Researcher: What surface of the target does the binder cover?

Modeller: Mostly strands and neighbouring loops of an FlgD Ig-like domain-containing protein from a Chloroflexota bacterium. The surface offers hydrophobic side chains, scattered charges and exposed backbone for hydrogen bonding. All structures and outcomes here are computed, and none is measured.

Researcher: The target sequence is: MMRGVLLAAALAASACAAPPDFGRGAGPTGTFVIPTQLPNGRVELTIQPHYALGSTVTIPVAISTTRGTITGPLAARVLASGVNEGTSPAEVLVRSLVATSVTAAAGQRRMTSVSWDGLDEQGRLVPADAYSLVLEFQLDGAGAETQGRAGVTLQLNAP

The starting binder, a 71-residue minibinder, is: SNEVKAYQFDGKDNPLYILVIEIGKKGQTILRYKKEDNILKLIGKKDAPKDEKELEKAIEAAKKAVEKAQQ

Each candidate makes substitutions in the parent, the best binder so far. What about leucine in place of Lys35 with methionine in place of Ile39?

Modeller: Strand residue Lys35 hydrogen-bonds to the target's Pro35 backbone, and Ile39, on the next strand, rests against target Val134 and Gly151. The candidate scores far below the parent, with no reliable placement on the target. Leucine cannot make that bond and methionine is more flexible than isoleucine, so either could be responsible.

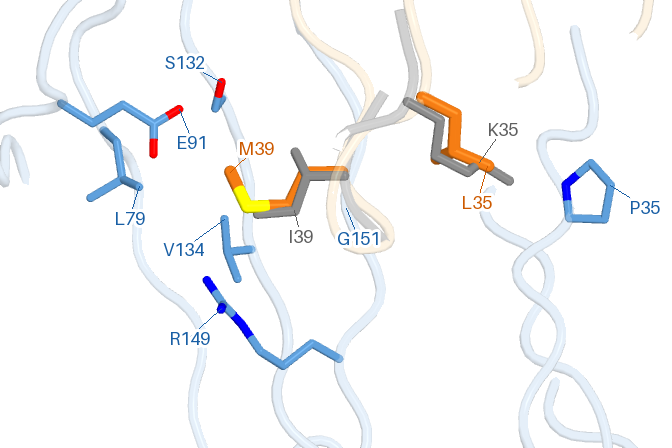
Leucine in place of Lys35 and methionine in place of Ile39 near target Pro35, Val134 and Gly151, with old side chains gray, new ones orange and target residues blue. Throughout, dashed lines are the polar contacts of just the one model drawn; some don't hold up in repeat predictions, and the text doesn't count them.

Researcher: And aspartate in place of Glu36?

Modeller: This strand residue has no lasting contact with the target. The predicted effect is positive, and the candidate becomes the parent. Asp36 makes no steady contact either, but the pose shifts: binder Val4 and Ala6 gain contacts with target Thr31 and Phe32 respectively, and binder Asp13 forms a salt bridge with target Arg42. The benefit seems indirect.

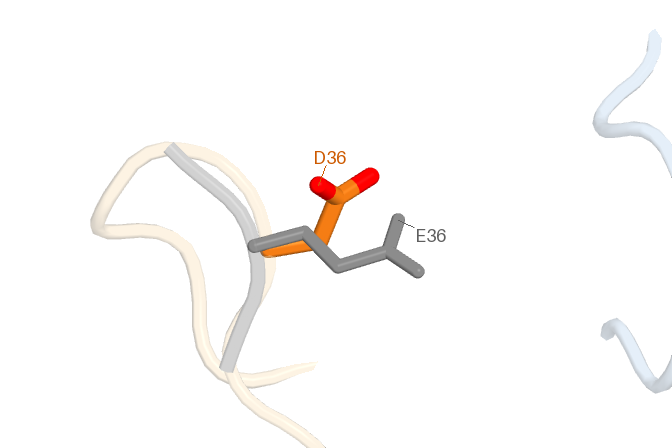
Aspartate in place of Glu36, with no target residue close enough to draw.

Researcher: Glutamate in place of Gln8, with aspartate in place of Lys12?

Modeller: Gln8, on the first strand, meets target Gly23 and hydrogen-bonds to the Val33 backbone. Loop residue Lys12 grazes target Pro35. This pair is far inferior by the score, and its position is uncertain. Added negative charge may suit this largely nonpolar patch poorly.

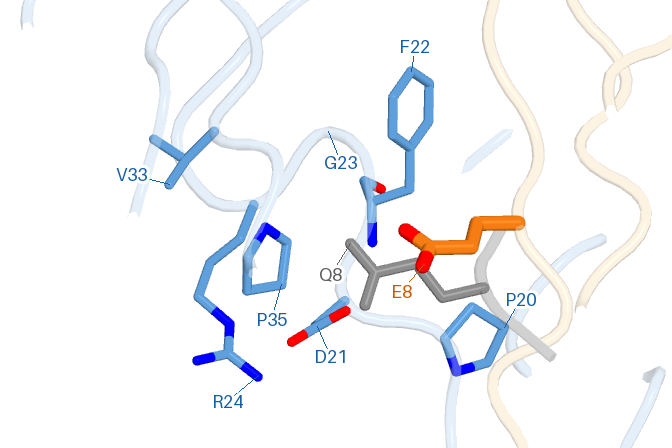
Glutamate in place of Gln8 near target Gly23, Val33 and Pro35.

Researcher: Serine in place of Glu22 and phenylalanine in place of Leu42?

Modeller: Both sit on strands. Glu22 lies against target Pro49 and hydrogen-bonds to His50; Leu42 touches target Val83 and Thr153, bonding to the latter through backbone. By the model, the candidate is much less likely to bind. No dependable pose emerges. Serine may be too short to reach His50, though the ring could also contribute.

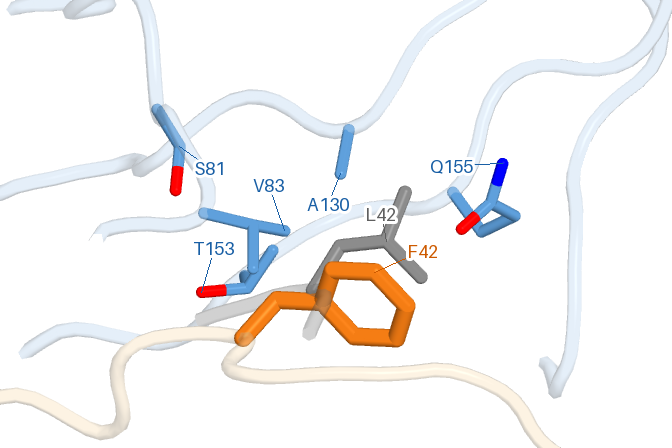
Phenylalanine in place of Leu42 near target Val83, Thr153 and Gln155.

Researcher: What does histidine in place of Lys45 do?

Modeller: Lys45, on the fourth strand, hydrogen-bonds to target Gln155. The candidate scores below the parent. Histidine keeps no steady contact, probably because it lacks lysine's reach.

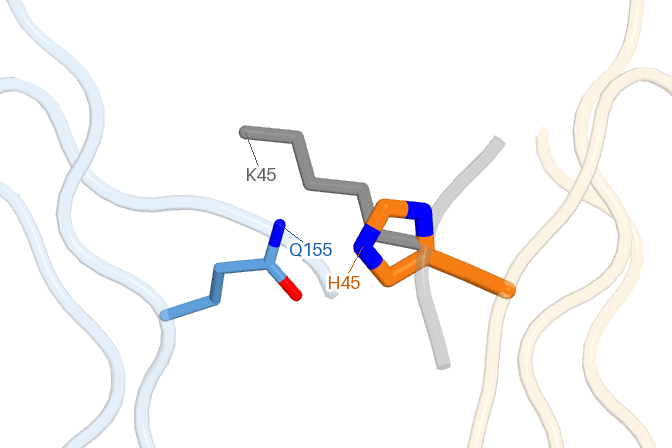
Histidine in place of Lys45 near target Gln155.

Researcher: Valine in place of Ile39?

Modeller: In this parent, Ile39 touches target Val134, Arg149 and Gly151. The predicted effect is negative. Valine keeps Val134 and Gly151 but misses Arg149. The pose shifts, separating binder Val4 from target Thr31 and binder Asn14 from target Gln37. Isoleucine's extra carbon may help seat the strand.

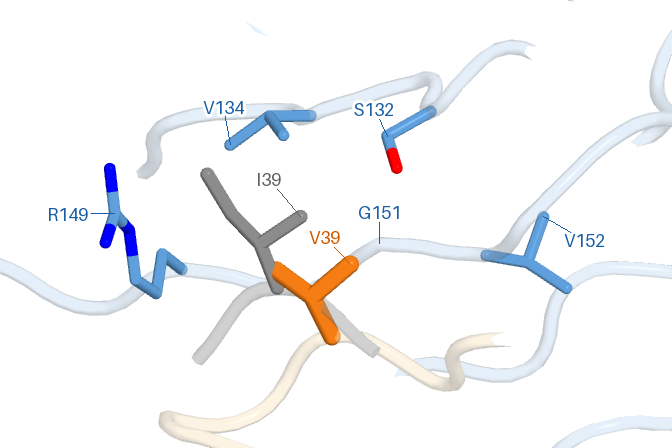
Valine in place of Ile39 near target Val134, Arg149 and Gly151.

Researcher: Methionine in place of Ile59, plus tyrosine in place of Lys63?

Modeller: Both lie in the binder's helix, without steady target contacts. The result is far inferior by the score, with no trustworthy pose. The contacts don't explain this; the binder's own fold may be disturbed.

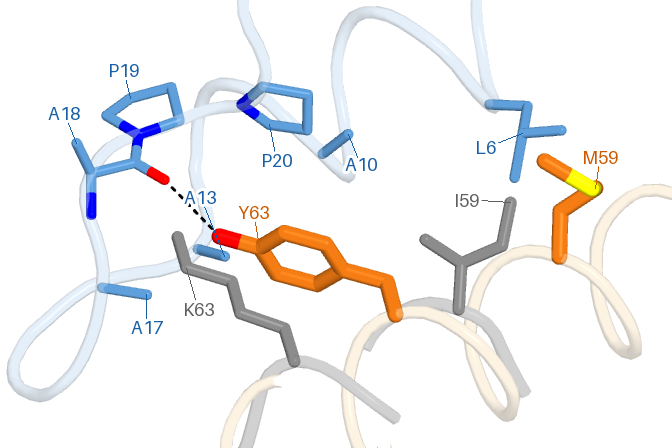
Methionine in place of Ile59 and tyrosine in place of Lys63, with target Leu6, Ala10, Ala13 and Ala17.

Researcher: Suppose tyrosine in place of Glu22 accompanies phenylalanine in place of Leu42.

Modeller: Glu22 again starts against target Pro49 and His50, and Leu42 against target Val83 and Thr153. This scores below the parent. Tyr22 has no steady partner, while Phe42 keeps the backbone bond and touches target Thr153 and Gln155. The pose shifts, parting binder Pro15 from target Pro35 and binder Ile39 from target Arg149. The ring can evidently be accommodated, so losing glutamate's contacts is a plausible cause.

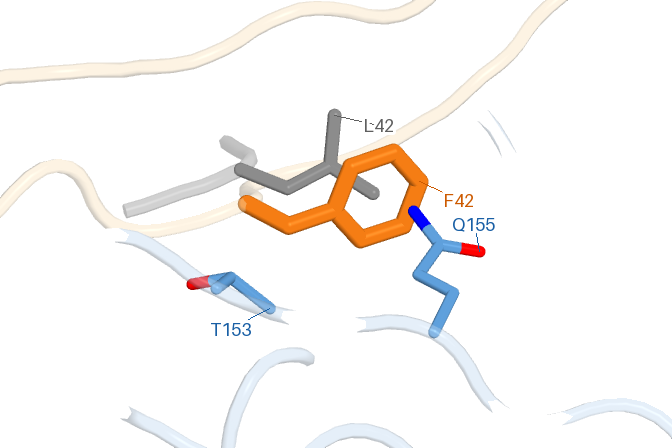
Phenylalanine in place of Leu42 near target Thr153 and Gln155, with the old binder laid onto the new pose.

Researcher: And leucine in place of Glu22, alone?

Modeller: That isolates the residue contacting target Pro49 and His50. The predicted effect is strongly negative, and the binder has no well-defined placement. Like serine and tyrosine, leucine lacks glutamate's carboxylate, which suggests the His50 bond matters.

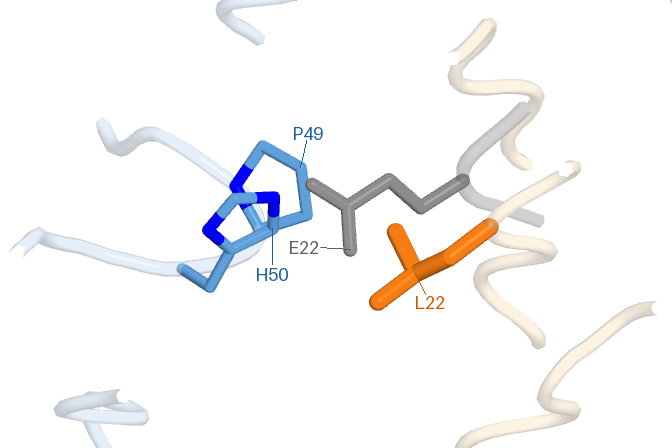
Leucine in place of Glu22 near target Pro49 and His50.

Researcher: Tyrosine in place of Gln8, with aspartate in place of Gly11?

Modeller: Gln8 meets target Gly23 and the Val33 backbone; loop residue Gly11 has no steady partner. The candidate scores far above the parent and replaces it. Tyr8 keeps the backbone bond and lies against target Arg24, Val33 and Pro35, while Asp11 makes no lasting contact. Binder Ile39 loses target Arg149, and binder Leu42 loses target Val83. The ring's broader packing is a likely benefit, although aspartate could help by shaping the loop.

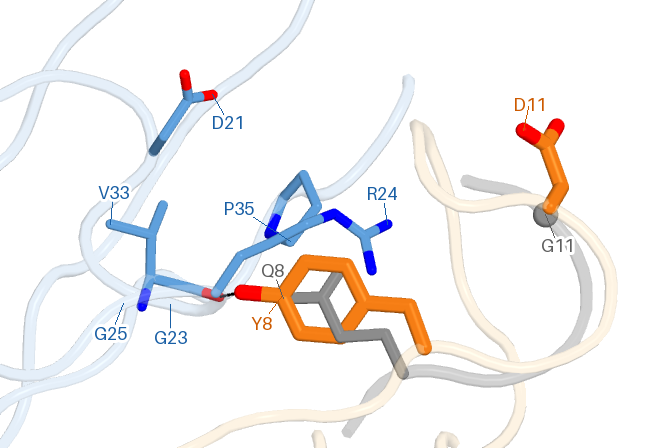
Tyrosine in place of Gln8 and aspartate in place of Gly11, with target Arg24, Val33 and Pro35.

Researcher: Isoleucine in place of Leu31 and asparagine in place of Asp37?

Modeller: Strand residue Leu31 rests on target Pro49, and loop residue Asp37 forms a salt bridge with target Arg149. The model makes this candidate much less likely to bind and cannot place it reliably. Neutral asparagine forfeits the charge pairing, but isoleucine's different branching might also hurt.

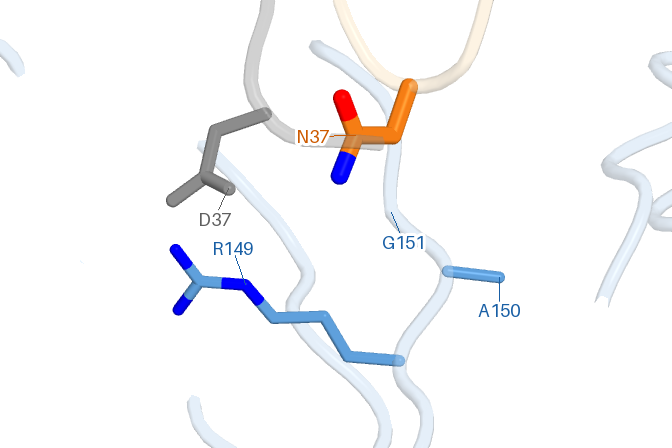
Asparagine in place of Asp37 near target Arg149, with the variant laid onto the parent's pose.

Researcher: Alanine in place of Asp13, with threonine in place of Pro15?

Modeller: In this loop, Asp13 makes a salt bridge with target Arg42, and Pro15 sits against target Pro35. The pair scores far below the parent, without a settled pose. Losing either the charge or proline's rigidity could explain it.

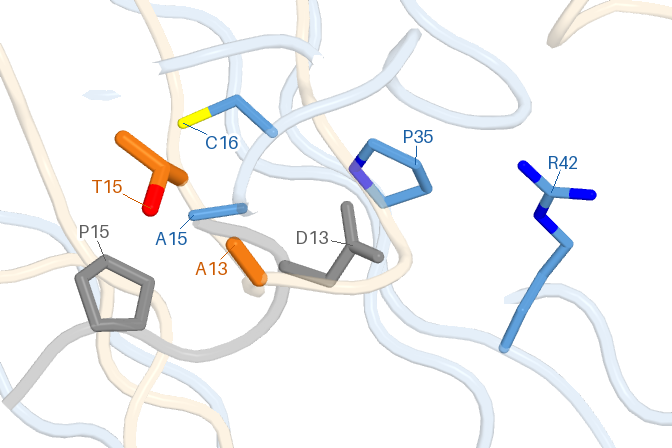
Alanine in place of Asp13 and threonine in place of Pro15 near target Arg42 and Pro35.

Researcher: How about glutamine in place of Leu40?

Modeller: Leu40, on the fourth strand, contacts target Ile34 and Val152, and its backbone pairs with target Gly151 and Thr153. The predicted effect is strongly negative, leaving the pose unresolved. Burying a polar amide among those hydrophobic side chains is probably costly.

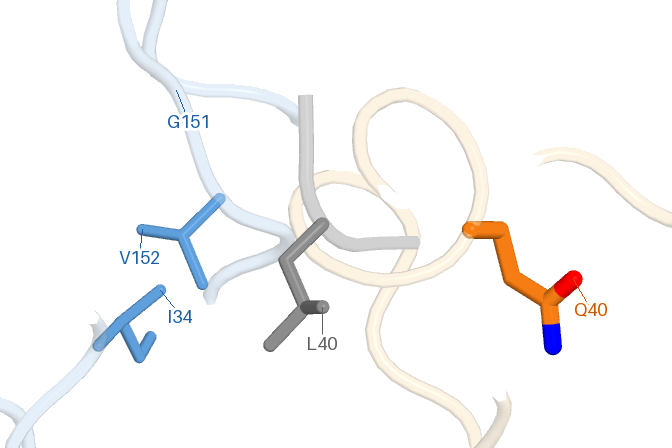
Glutamine in place of Leu40 near target Ile34 and Val152, with the variant laid onto the parent's pose.

Researcher: Methionine in place of Pro15 and glutamine in place of Tyr33?

Modeller: Pro15 touches target Pro35, and strand residue Tyr33 leans on target Phe32. By the score this is far inferior, and no convincing complex forms. It removes both a loop constraint and an aromatic contact, whose effects can't be separated here.

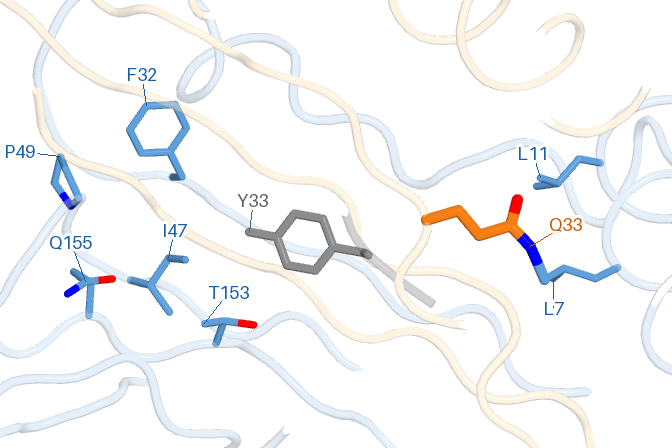
Glutamine in place of Tyr33 near target Phe32, Ile47 and Pro49.

Researcher: Aspartate in place of Ser1, with valine in place of Pro15?

Modeller: Ser1, at the binder's tip, brushes target Thr29, while Pro15 meets target Pro35. The candidate falls far below the parent in score, with an uncertain pose. Threonine, methionine and valine at position 15 all accompany large losses, pointing to proline's shape, though each comes with another substitution.

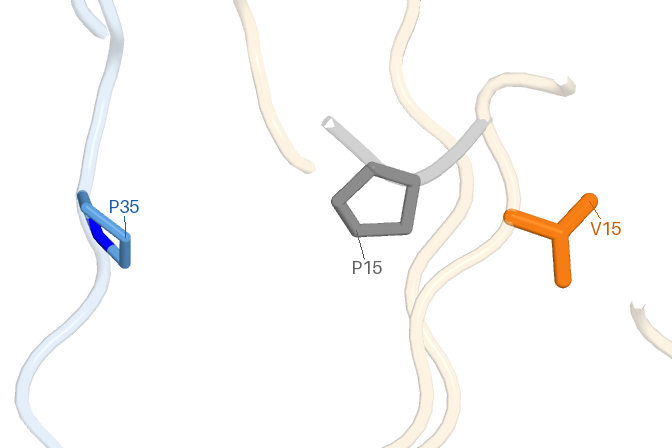
Valine in place of Pro15 near target Pro35.

Researcher: Leucine in place of Ala6?

Modeller: Ala6, on the first strand, touches target Phe32 and pairs backbones with target Gly23. Binding becomes much less likely, by the model, and no pose is reliable. Leucine probably crowds a space where the backbones must approach closely.

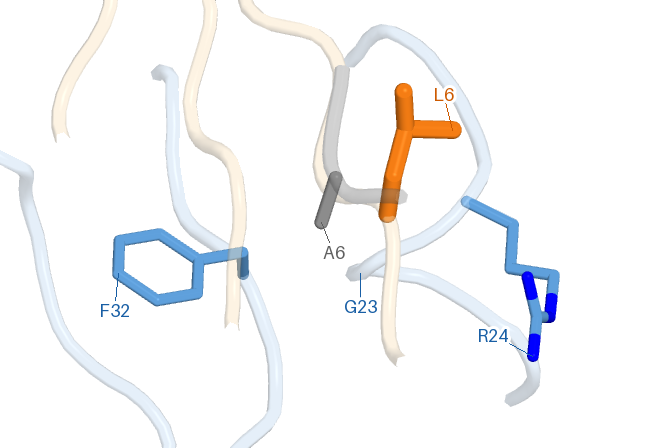
Leucine in place of Ala6 near target Gly23 and Phe32, with the variant laid onto the parent's pose.

Researcher: Proline in place of Asp10 and phenylalanine in place of Leu40?

Modeller: Loop residue Asp10 has no steady partner. Leu40 contacts target Ile34 and Val152 and pairs with the Gly151 and Thr153 backbone. The candidate is superior by the score and becomes the parent. Pro10 makes no steady contact; Phe40 keeps Ile34 and the backbone pairing, but not Val152.

In the shifted pose, binder Tyr33 picks up target Val152, binder Ile39 regains target Arg149, and binder Asp13 makes a backbone hydrogen bond with target Arg42. Binder Asn14 and Lys35 lose their bonds to the target's backbone. A larger hydrophobic side chain, a stiffer loop or both may help.

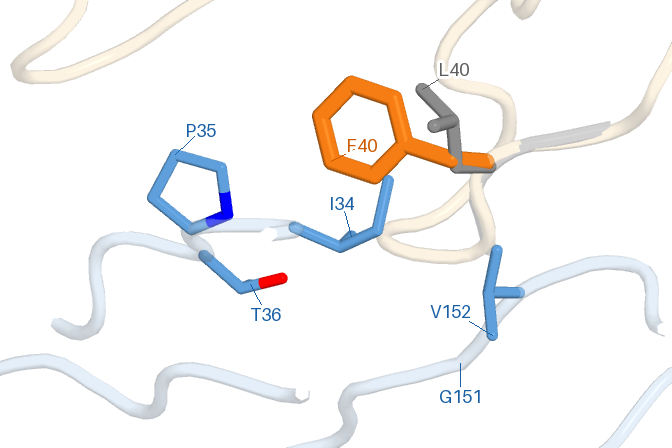
Phenylalanine in place of Leu40 near target Ile34, Gly151 and Val152.

Researcher: Arginine in place of Lys12?

Modeller: Lys12 now has a backbone hydrogen bond with target Arg42. The predicted effect is about neutral, so the parent stays. Arginine only skims target Gly23, Val33, Pro35 and Arg42, apparently offering little over another long, positive side chain.

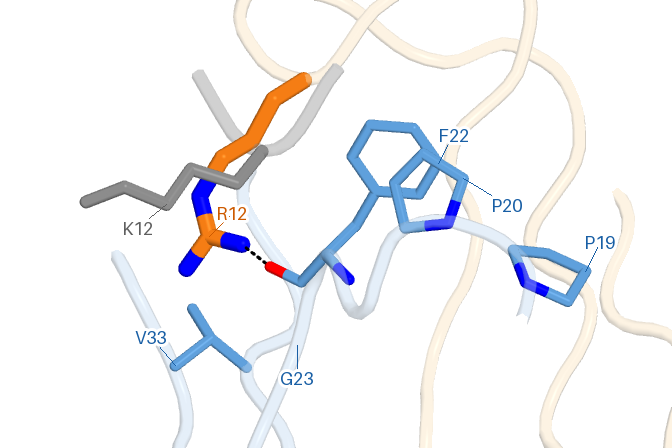
Arginine in place of Lys12 near target Phe22, Gly23 and Val33.

Researcher: Threonine in place of Tyr7, with valine in place of Pro10?

Modeller: Tyr7, on the first strand, rests against target Phe22, and Pro10 has no steady contact. This scores below the parent. The pose shifts, Thr7 only grazes target Phe22, Gly23 and Phe32, and Val10 finds no partner. Reduced aromatic packing or a looser loop could be responsible.

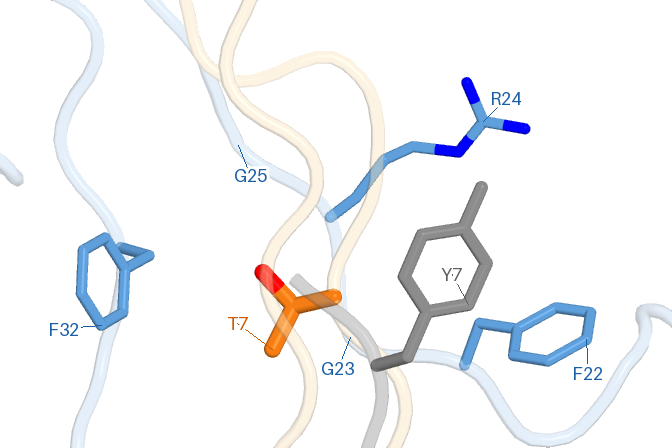
Threonine in place of Tyr7 near target Phe22, Gly23 and Phe32.

Researcher: Which design is best overall?

Modeller: The one carrying tyrosine in place of Gln8, proline in place of Asp10, aspartate in place of Gly11, aspartate in place of Glu36 and phenylalanine in place of Leu40. It scores far above the start, with a confidently predicted interface.

Its sequence is: SNEVKAYYFPDKDNPLYILVIEIGKKGQTILRYKKDDNIFKLIGKKDAPKDEKELEKAIEAAKKAVEKAQQ

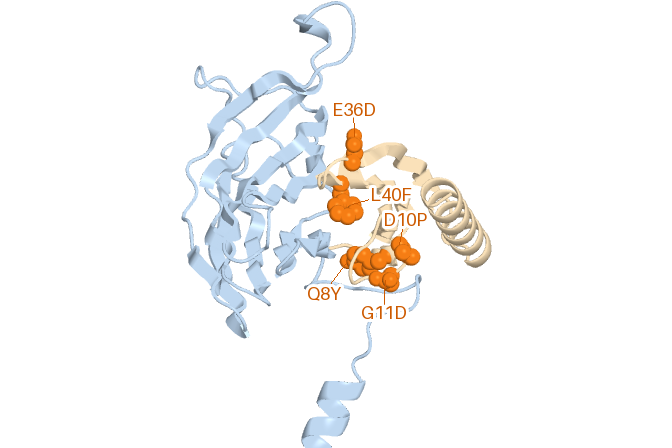
The final complex, with the target pale blue, the binder pale orange and side chains that differ from the start as orange spheres.

Researcher: So what does this target want from a binder?

Modeller: The predictions favor backbone pairing with target Gly151 and Thr153, supported by leucine or phenylalanine at binder position 40 against target Ile34, and isoleucine at 39 against target Val134. They favor a small side chain at binder position 6 beside target Phe32, and glutamate at 22 for target His50. Lysine outperforms histidine at 45, although its bond to target Gln155 is not a steady feature of the final interface.

Paired substitutions suggest, less firmly, aromatic binder residues at 7, 8 and 33, proline at 15 against target Pro35, and aspartates at 13 and 37 near target Arg42 and Arg149. The predictions disfavor a polar side chain at 40, bulk at 6, shortening 39 and losing the carboxylate at 22. Positions without steady target contacts also deserve care, since even shortening the acid at 36 changes the modelled fit.